# A minibinder on the helix and strand edge of an ACT domain

The binder covered an exposed β-strand edge and the largely hydrophobic face of the helix beside it, on an ACT domain-containing protein from Pseudomonadota.

Target sequence: MSSVLALKRNSSTVRYCFEADAEPGVLPRALELLAKRGLVPARVFAQADADLLSVEIEVEGLEPDTADHVGHCLSQIVGVRQTF

Starting binder: SSMSISELAEKYLKKIEGKDEDEVEEIVKEMVEEAKKEGLNVKYVLLMLIILFFEKLRKKKGKNITVDVDQRGDPEEALKALKKLVKEAKKND

The two are predicted to dock like this:
């Protein structure tokens, strides 16, 4: 499919935003999930406030279907409370 | 590679404990060379180290702390983010 090659060259950025429990391990698990797929985050922002962790992860160059699948997988990580 | 990104980052997390910013910079240089030898993505190993340090610091301090690693710009921005956390750890002890 020619659209697959065009998507690989697009500079589209997907931003994943979620809140998680303060328990350690949520961020490392998110990064490992991306690593297994060969994805390197362009940016990671995290803010810990009491028992909540707010996370933003930006990933570039994702195809739309892959981006949706990754977002679904991130939302299933134990400790993730809410995705945006 | 016989070592994962997480395993290498955890190794170096232990090595930077209690170190100042200059010492941490030298230790990161060692980690970068080891990551290259292991065939691991250097940016990813450094990102994982920063995240692990952030997790350890927020668990220890329990206060509002923030980390922001942007790897699209200057390669030294990730190192700066780590140094900021190291400085925060020493100041808040």
């Amino acid at each position: 499919m020619s659209s697959v090659l065009a998507l690989k060259r697009n500079s589209s950025t997907v931003r994943y935003c979620f809140e998680a429990d303060a328990e350690p391990g949520v961020l490392p698990r998110a990064l490992e999930l991306l690593a297994k797929r060969g994805l390197v985050p362009a940016r990671v922002f995290a803010q810990a406030d009491a028992d909540l962790l707010s996370v933003e992860i930006e990933v570039e160059g994702l195809e739309p279907d892959t981006a949706d699948h990754v977002g679904h997988c991130l939302s299933q990580i134990v400790g993730v409370r809410q995705t945006f | 590679s016989s070592m994962s990104i997480s395993e290498l980052a955890e190794k170096y997390l232990k090595k930077i404990e209690g170190k100042d910013e200059d010492e941490v910079e030298e230790i990161v240089k060692e980690m970068v060379e080891e990551a290259k030898k292991e065939g691991l993505n250097v940016k990813y190993v450094l990102l994982m180290l920063i995240i692990l340090f952030f997790e350890k610091l927020r668990k220890k301090k329990g206060k509002n702390i923030t980390v922001d690693v942007d790897q699209r710009g200057d390669p030294e921005e990730a190192l700066k983010a780590l140094k900021k956390l190291v400085k925060e750890a020493k100041k808040n002890d």

Binder strand 1 paired with the target backbone at V44, A46 and A48, while binder helix 3 lay across target L27, P28, L31 and P41. Binder R72 formed salt bridges with target E58 and E60.

All structures were predicted, and each outcome came from comparing computed interfaces, not from measurement. Each mutant was made from, and ranked against, the best design so far, called the parent.

## 1. N41R, L52A, F54K, E55N

The mutant carrying N41R, L52A, F54K and E55N ranked far worse. In the parent, F54 had rested on target L27, A46 and L53, and binder L52 and E55 on target P28. The mutant could not be placed reliably, so loss of hydrophobic cover was only a plausible cause.

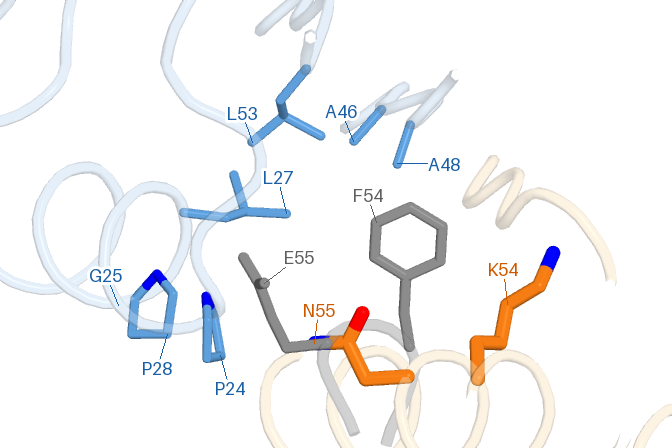
Binder E55N and F54K near target L27, P28, A46 and L53, with old side chains gray, new ones orange and target residues blue. Throughout, dashed lines are the polar contacts of just the one model drawn; the text counts only contacts that most of the models share.

## 2. L47K, R72K

L47K with R72K also ranked far worse. Binder L47 had sat among target L31, P41 and V44, whereas lysine only grazed P41. Binder K72 lost the salt bridges to target E58 and E60. A charge facing a hydrophobic patch was probably costly, though neither change was tested alone.

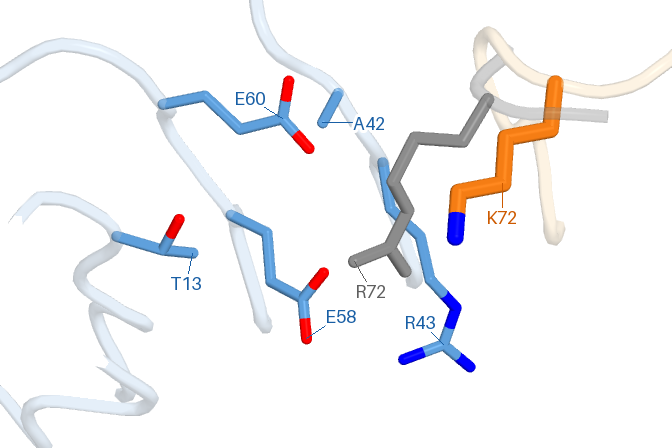
Binder R72K beside target A42, R43, E58 and E60.

## 3. L52S, I65V, V69M, R72K

Combining L52S, I65V, V69M and R72K gave a far worse ranking. Strand pairing survived, but the small, polar binder S52 scarcely reached target P28, and binder K72 bridged to target E60 without E58. Binder M48 also left target L31, suggesting poorer cover of the target helix.

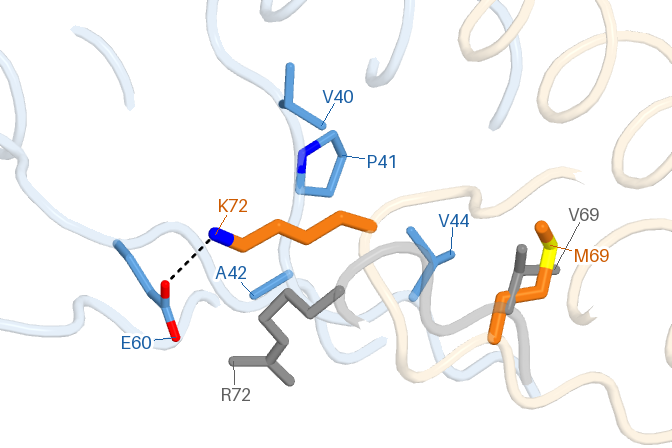
Binder R72K and V69M near target A42, V44 and E60, with the old binder laid onto the new pose.

## 4. Y44V, M48Y, I51V, R72W

With Y44V, M48Y, I51V and R72W, the design ranked worse. Binder Y44 had spanned target L31, A35, V40 and P41 and hydrogen-bonded to nearby backbone; the shorter valine reached only V40. Binder W72 hydrogen-bonded to target E60 but could not form salt bridges. Either loss may have contributed.

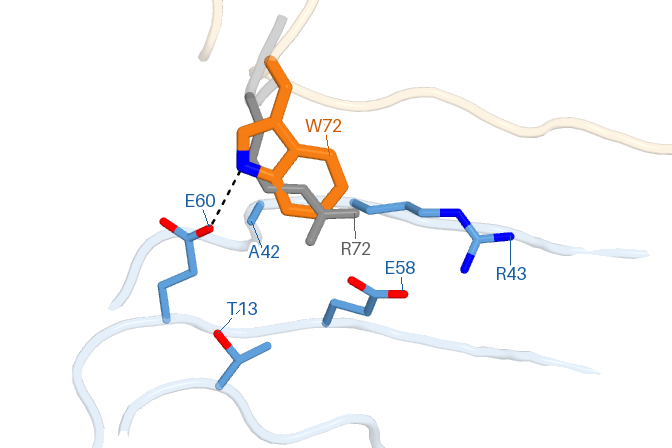
Binder R72W with target A42, R43, E58 and E60.

## 5. E55R, Q71E

The pair E55R and Q71E ranked far worse. Binder R55 met target P24 instead of P28, and binder E71 lost the hydrogen bond to the backbone of target P41. Glutamate cannot donate such a bond as glutamine can, but other mutants shed it harmlessly, so the new charges may have mattered more.

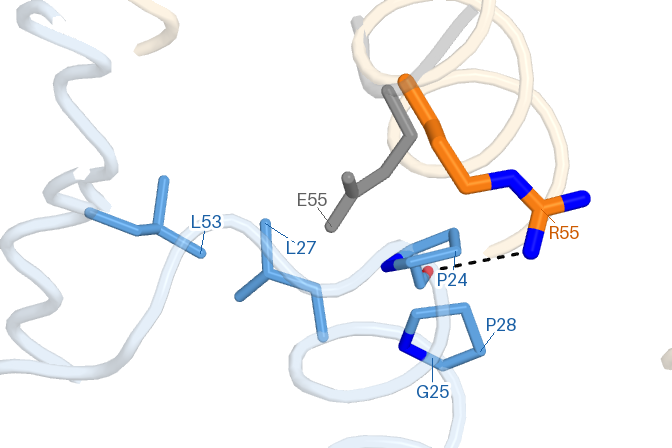
Binder E55R near target P24, G25, L27 and P28.

## 6. N64Q, T66A

N64Q and T66A left the ranking about the same, and the parent was kept. Binder Q64 still lay against target D49, while position 66 exchanged target F45 for Q47. Because strands pair through their backbones, these side chains probably had some freedom.

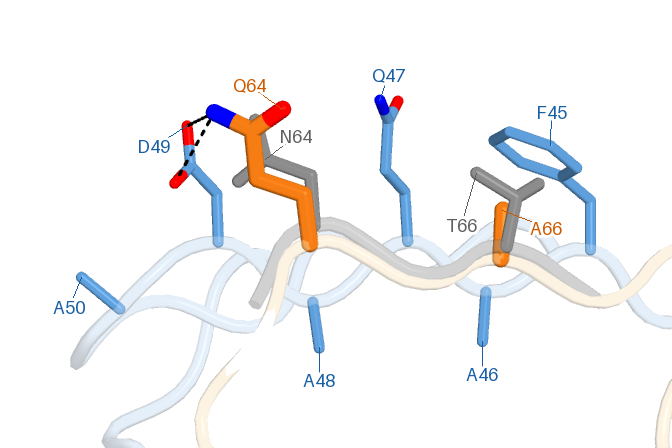
Binder N64Q and T66A along target F45, Q47 and D49.

## 7. L47Y, M48V

The L47Y and M48V mutant ranked roughly level with the parent and was not carried forward. Binder Y47 kept target L31, P41 and V44 and added hydrogen bonds to the target backbone, while binder V48 lost target P28 and only brushed L31. Gains and losses may have cancelled.

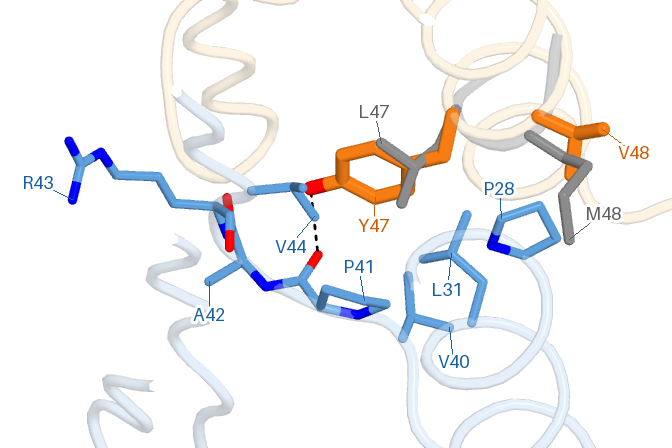
Binder L47Y and M48V among target P28, L31, P41 and V44.

## 8. S6E, L52Y, D68N, R72S

Together, S6E, L52Y, D68N and R72S made little difference to the ranking, so the parent stayed. Binder E6 brought a like charge near target E32, and binder Y52 still covered target P28. Salt bridges gave way to hydrogen bonds, from binder N68 to target R43 and between the backbones of binder S72 and target A42. The bridges therefore seemed dispensable in this combination.

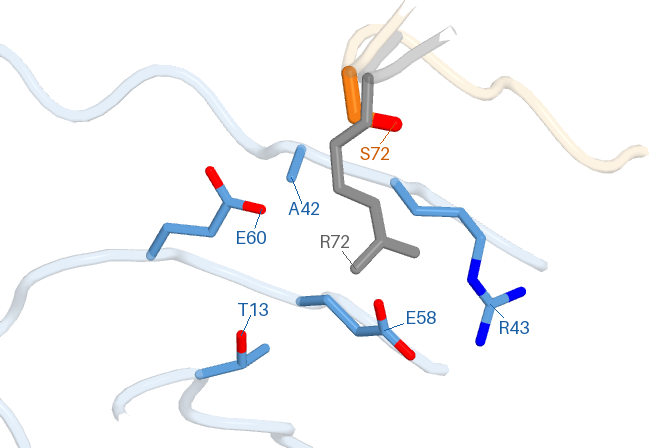
Binder R72S near target A42, R43, E58 and E60.

## 9. M48Q, R72M

M48Q plus R72M ranked worse. The polar binder Q48 kept target P28 but lost L31. Binder M72 lay against target P41 and A42 without salt bridges. Since mutant 8 had tolerated losing those bridges, thinner cover of target L31 was a reasonable suspect.

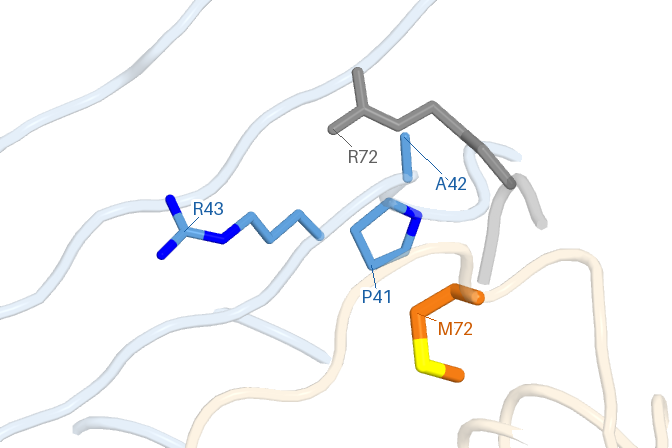
Binder R72M beside target P41, A42 and R43, with the old binder laid onto the new pose.

## 10. F54I, Q71V

A far worse ranking followed F54I and Q71V. Binder I54 made no lasting contact where phenylalanine had reached target L27, A46 and L53. Binder V71 stayed paired with target A42 but lost the hydrogen bond to P41. Isoleucine is hydrophobic too, so reach or shape may have been lacking at position 54.

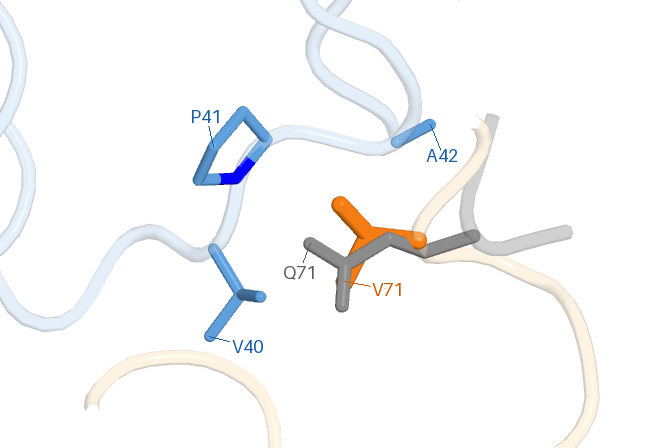
Binder Q71V next to target V40, P41 and A42.

## 11. N64L, I65L

Introducing N64L and I65L left the rank essentially unchanged, and neither was retained. Binder L64 touched target Q47 as well as D49, and binder L65 preserved the backbone bond to target A48. This end of the strand again appeared tolerant.

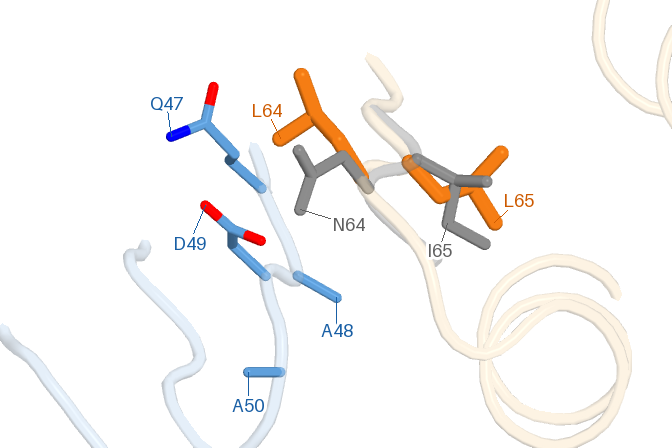
Binder N64L and I65L alongside target Q47, A48 and D49.

## 12. I51L, E55M

I51L with E55M ranked better, and this mutant became the parent. Binder E55 had touched only target P28, whereas methionine reached A22, E23, L27 and L53. Binder L51 kept target L27 but gave up P28 and L31. A flexible nonpolar chain at position 55 plausibly suited this mostly hydrophobic corner, although the changes were not separated.

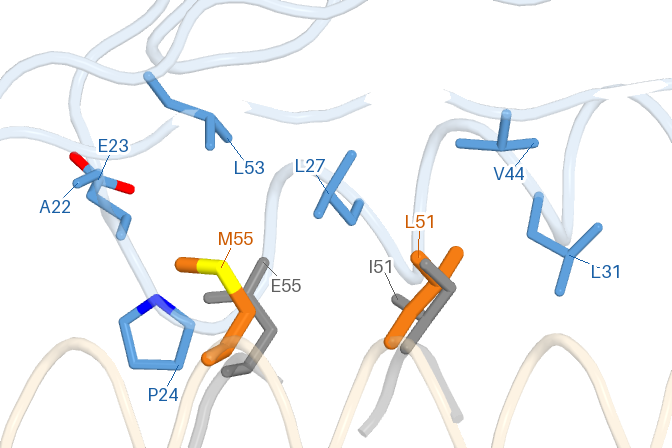
Binder E55M and I51L near target A22, E23, L27, L31 and L53.

## 13. Y44I, L47F, F54I, R72Q

Against the new parent, Y44I, L47F, F54I and R72Q ranked far worse. Binder I44 lost target L31 and the tyrosine's hydrogen bonds, and binder F47 lost target V44. Neither I54 nor Q72 of the binder held a stable contact. With losses so widespread, no single change could be blamed.

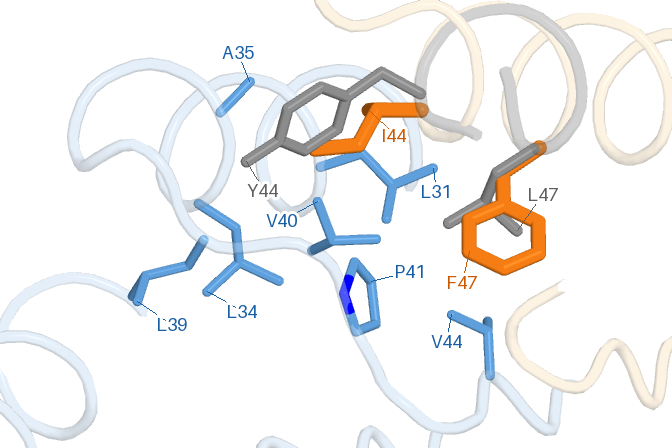
Binder Y44I and L47F among target L31, A35, V40, P41 and V44.

## 14. L51Y, F54L

The mutant with L51Y and F54L ranked worse. Binder Y51 extended from target L27 to V44 and A46, hydrogen-bonding to the V44 backbone. Binder L54, however, only skimmed target A46, where phenylalanine had also covered L27, Q47, A48 and L53. The tyrosine's new contacts apparently did not compensate.

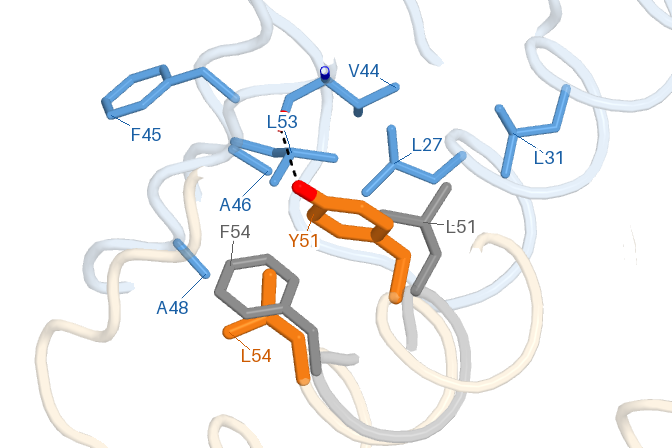
Binder L51Y and F54L with target L27, V44, A46 and L53.

## 15. Y44M, D70N

Y44M and D70N ranked better, and both were carried forward. Binder M44 gave up the tyrosine's hydrogen bonds but lay against target L31, A35, V40 and P41. Binder position 70 remained at the fringe of target A42 and R43. This suggested that nonpolar fit at position 44 mattered more than hydrogen bonding, though removing the aspartate's charge may also have helped.

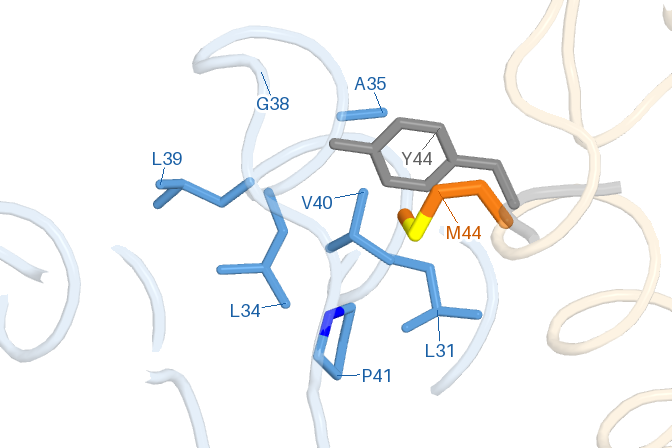
Binder Y44M beside target L31, A35, V40 and P41.

## 16. I65R, T66A

After I65R and T66A, the ranking was about where it had been, and the parent stood. Binder R65 kept the backbone bond to target A48, and binder A66 still met target F45 and Q47. Even a charge was accepted at position 65, probably because its contact ran through the main chain.

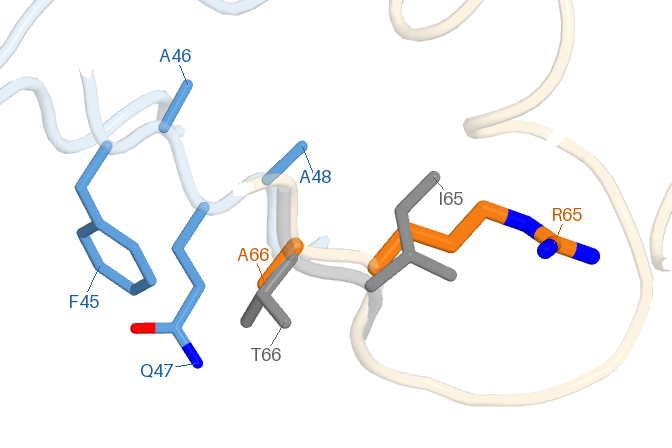
Binder T66A and I65R along target F45, A46, Q47 and A48.

## 17. S6T, F54M, N64P, Q71L

The combination of S6T, F54M, N64P and Q71L ranked better and became the parent. Binder T6 kept its hydrogen bonds to target E32 and gained P28, while binder I5 settled against target L31 and E32. Binder L71 added nonpolar contact with target P41 and A42. Binder M54 retained only target A46, and binder P64 only target D49. The added packing may have outweighed those losses.

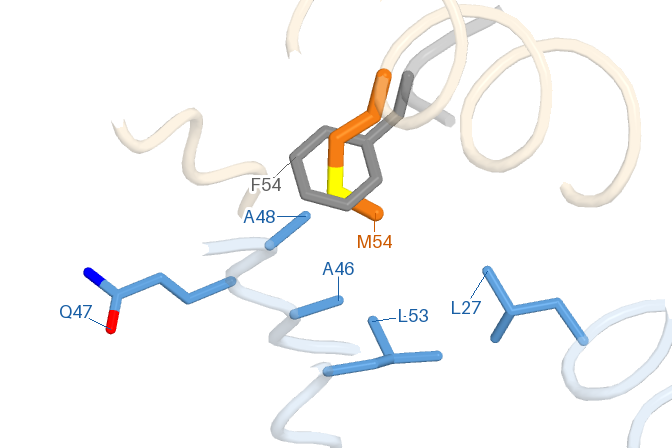
Binder F54M near target L27, A46, Q47, A48 and L53.

## 18. L47N, R58K, I65V, R72Y

L47N, R58K, I65V and R72Y produced a mutant that ranked far worse. Binder N47 lost hold of target L31, P41 and V44, echoing the earlier lysine there. Binder K58 lacked arginine's hydrogen bonds to the backbone of target A22 and A50, and binder Y72 lacked the salt bridges. Each loss could have contributed.

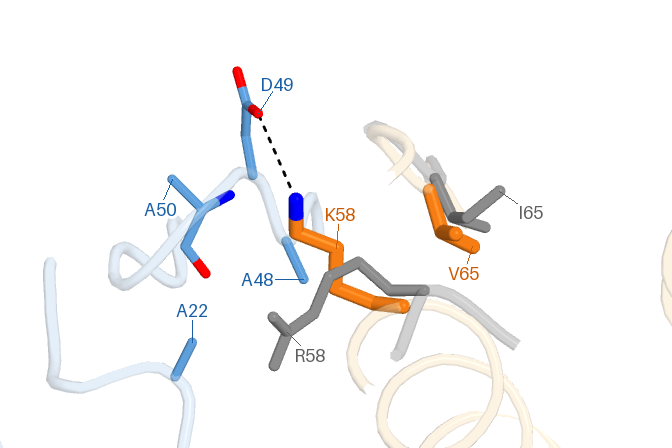
Binder R58K and I65V beside target A22, A48, D49 and A50.

## 19. I5L, T6S

I5L with T6S ranked on a par with the parent and was not adopted. Binder L5 still touched target L31 and E32, while binder S6 lost target P28 but kept its hydrogen bonds to E32. These conservative changes seemed to preserve what helix 1 supplied.

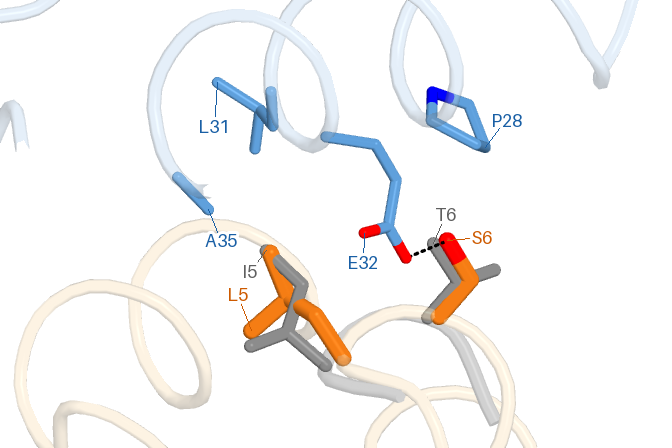
Binder I5L and T6S near target P28, L31, E32 and A35.

## The final design

Mutant 17 was the best overall. It carried S6T, Y44M, I51L, F54M, E55M, N64P, D70N and Q71L, ranked far better than the start, and had a confidently predicted interface.

Final binder: SSMSITELAEKYLKKIEGKDEDEVEEIVKEMVEEAKKEGLNVKMVLLMLILLFMMKLRKKKGKPITVDVNLRGDPEEALKALKKLVKEAKKND

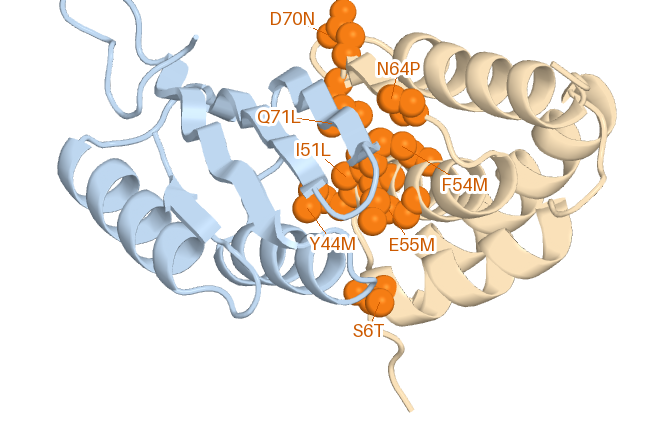
The final complex, with the target pale blue, the binder pale orange and side chains that differ from the start as orange spheres.

## What this target wants from a binder

The predictions favored a hydrophobic helix face beside a paired strand. Because changes always came in groups, the preferences at single positions are inferences.

On binder helix 3, they favored methionine at 44 over target L31, A35, V40 and P41, leucine at 51 against target L27, and methionine at 55 toward target A22 and L27. Position 47 accepted leucine or tyrosine, both of which reached target V44. Position 54 did best with phenylalanine or methionine, which stayed on target A46. The best design also kept binder M48 and L52 over target P28, and binder R58 bonded to the target backbone.

Binder positions 65, 67, 69 and 71 supplied backbone pairing with target A48, A46, V44 and A42. Side chains at 64 to 66 varied with little consequence, and leucine suited 71. Serine or threonine at binder position 6 hydrogen-bonded to target E32. Arginine was the safest choice at 72, facing target E58 and E60, although serine was tolerated in one combination.

The changes to avoid, judging by the mutants that ranked worse, were lysine or asparagine at binder position 47, β-branched residues at 44, small residues at 52, and lysine, isoleucine or leucine at 54. Arginine at 55 together with glutamate at 71 also fared badly. Overall, the predictions favored nonpolar side chains with enough reach to meet the target's hydrophobic surface while the strand stayed paired.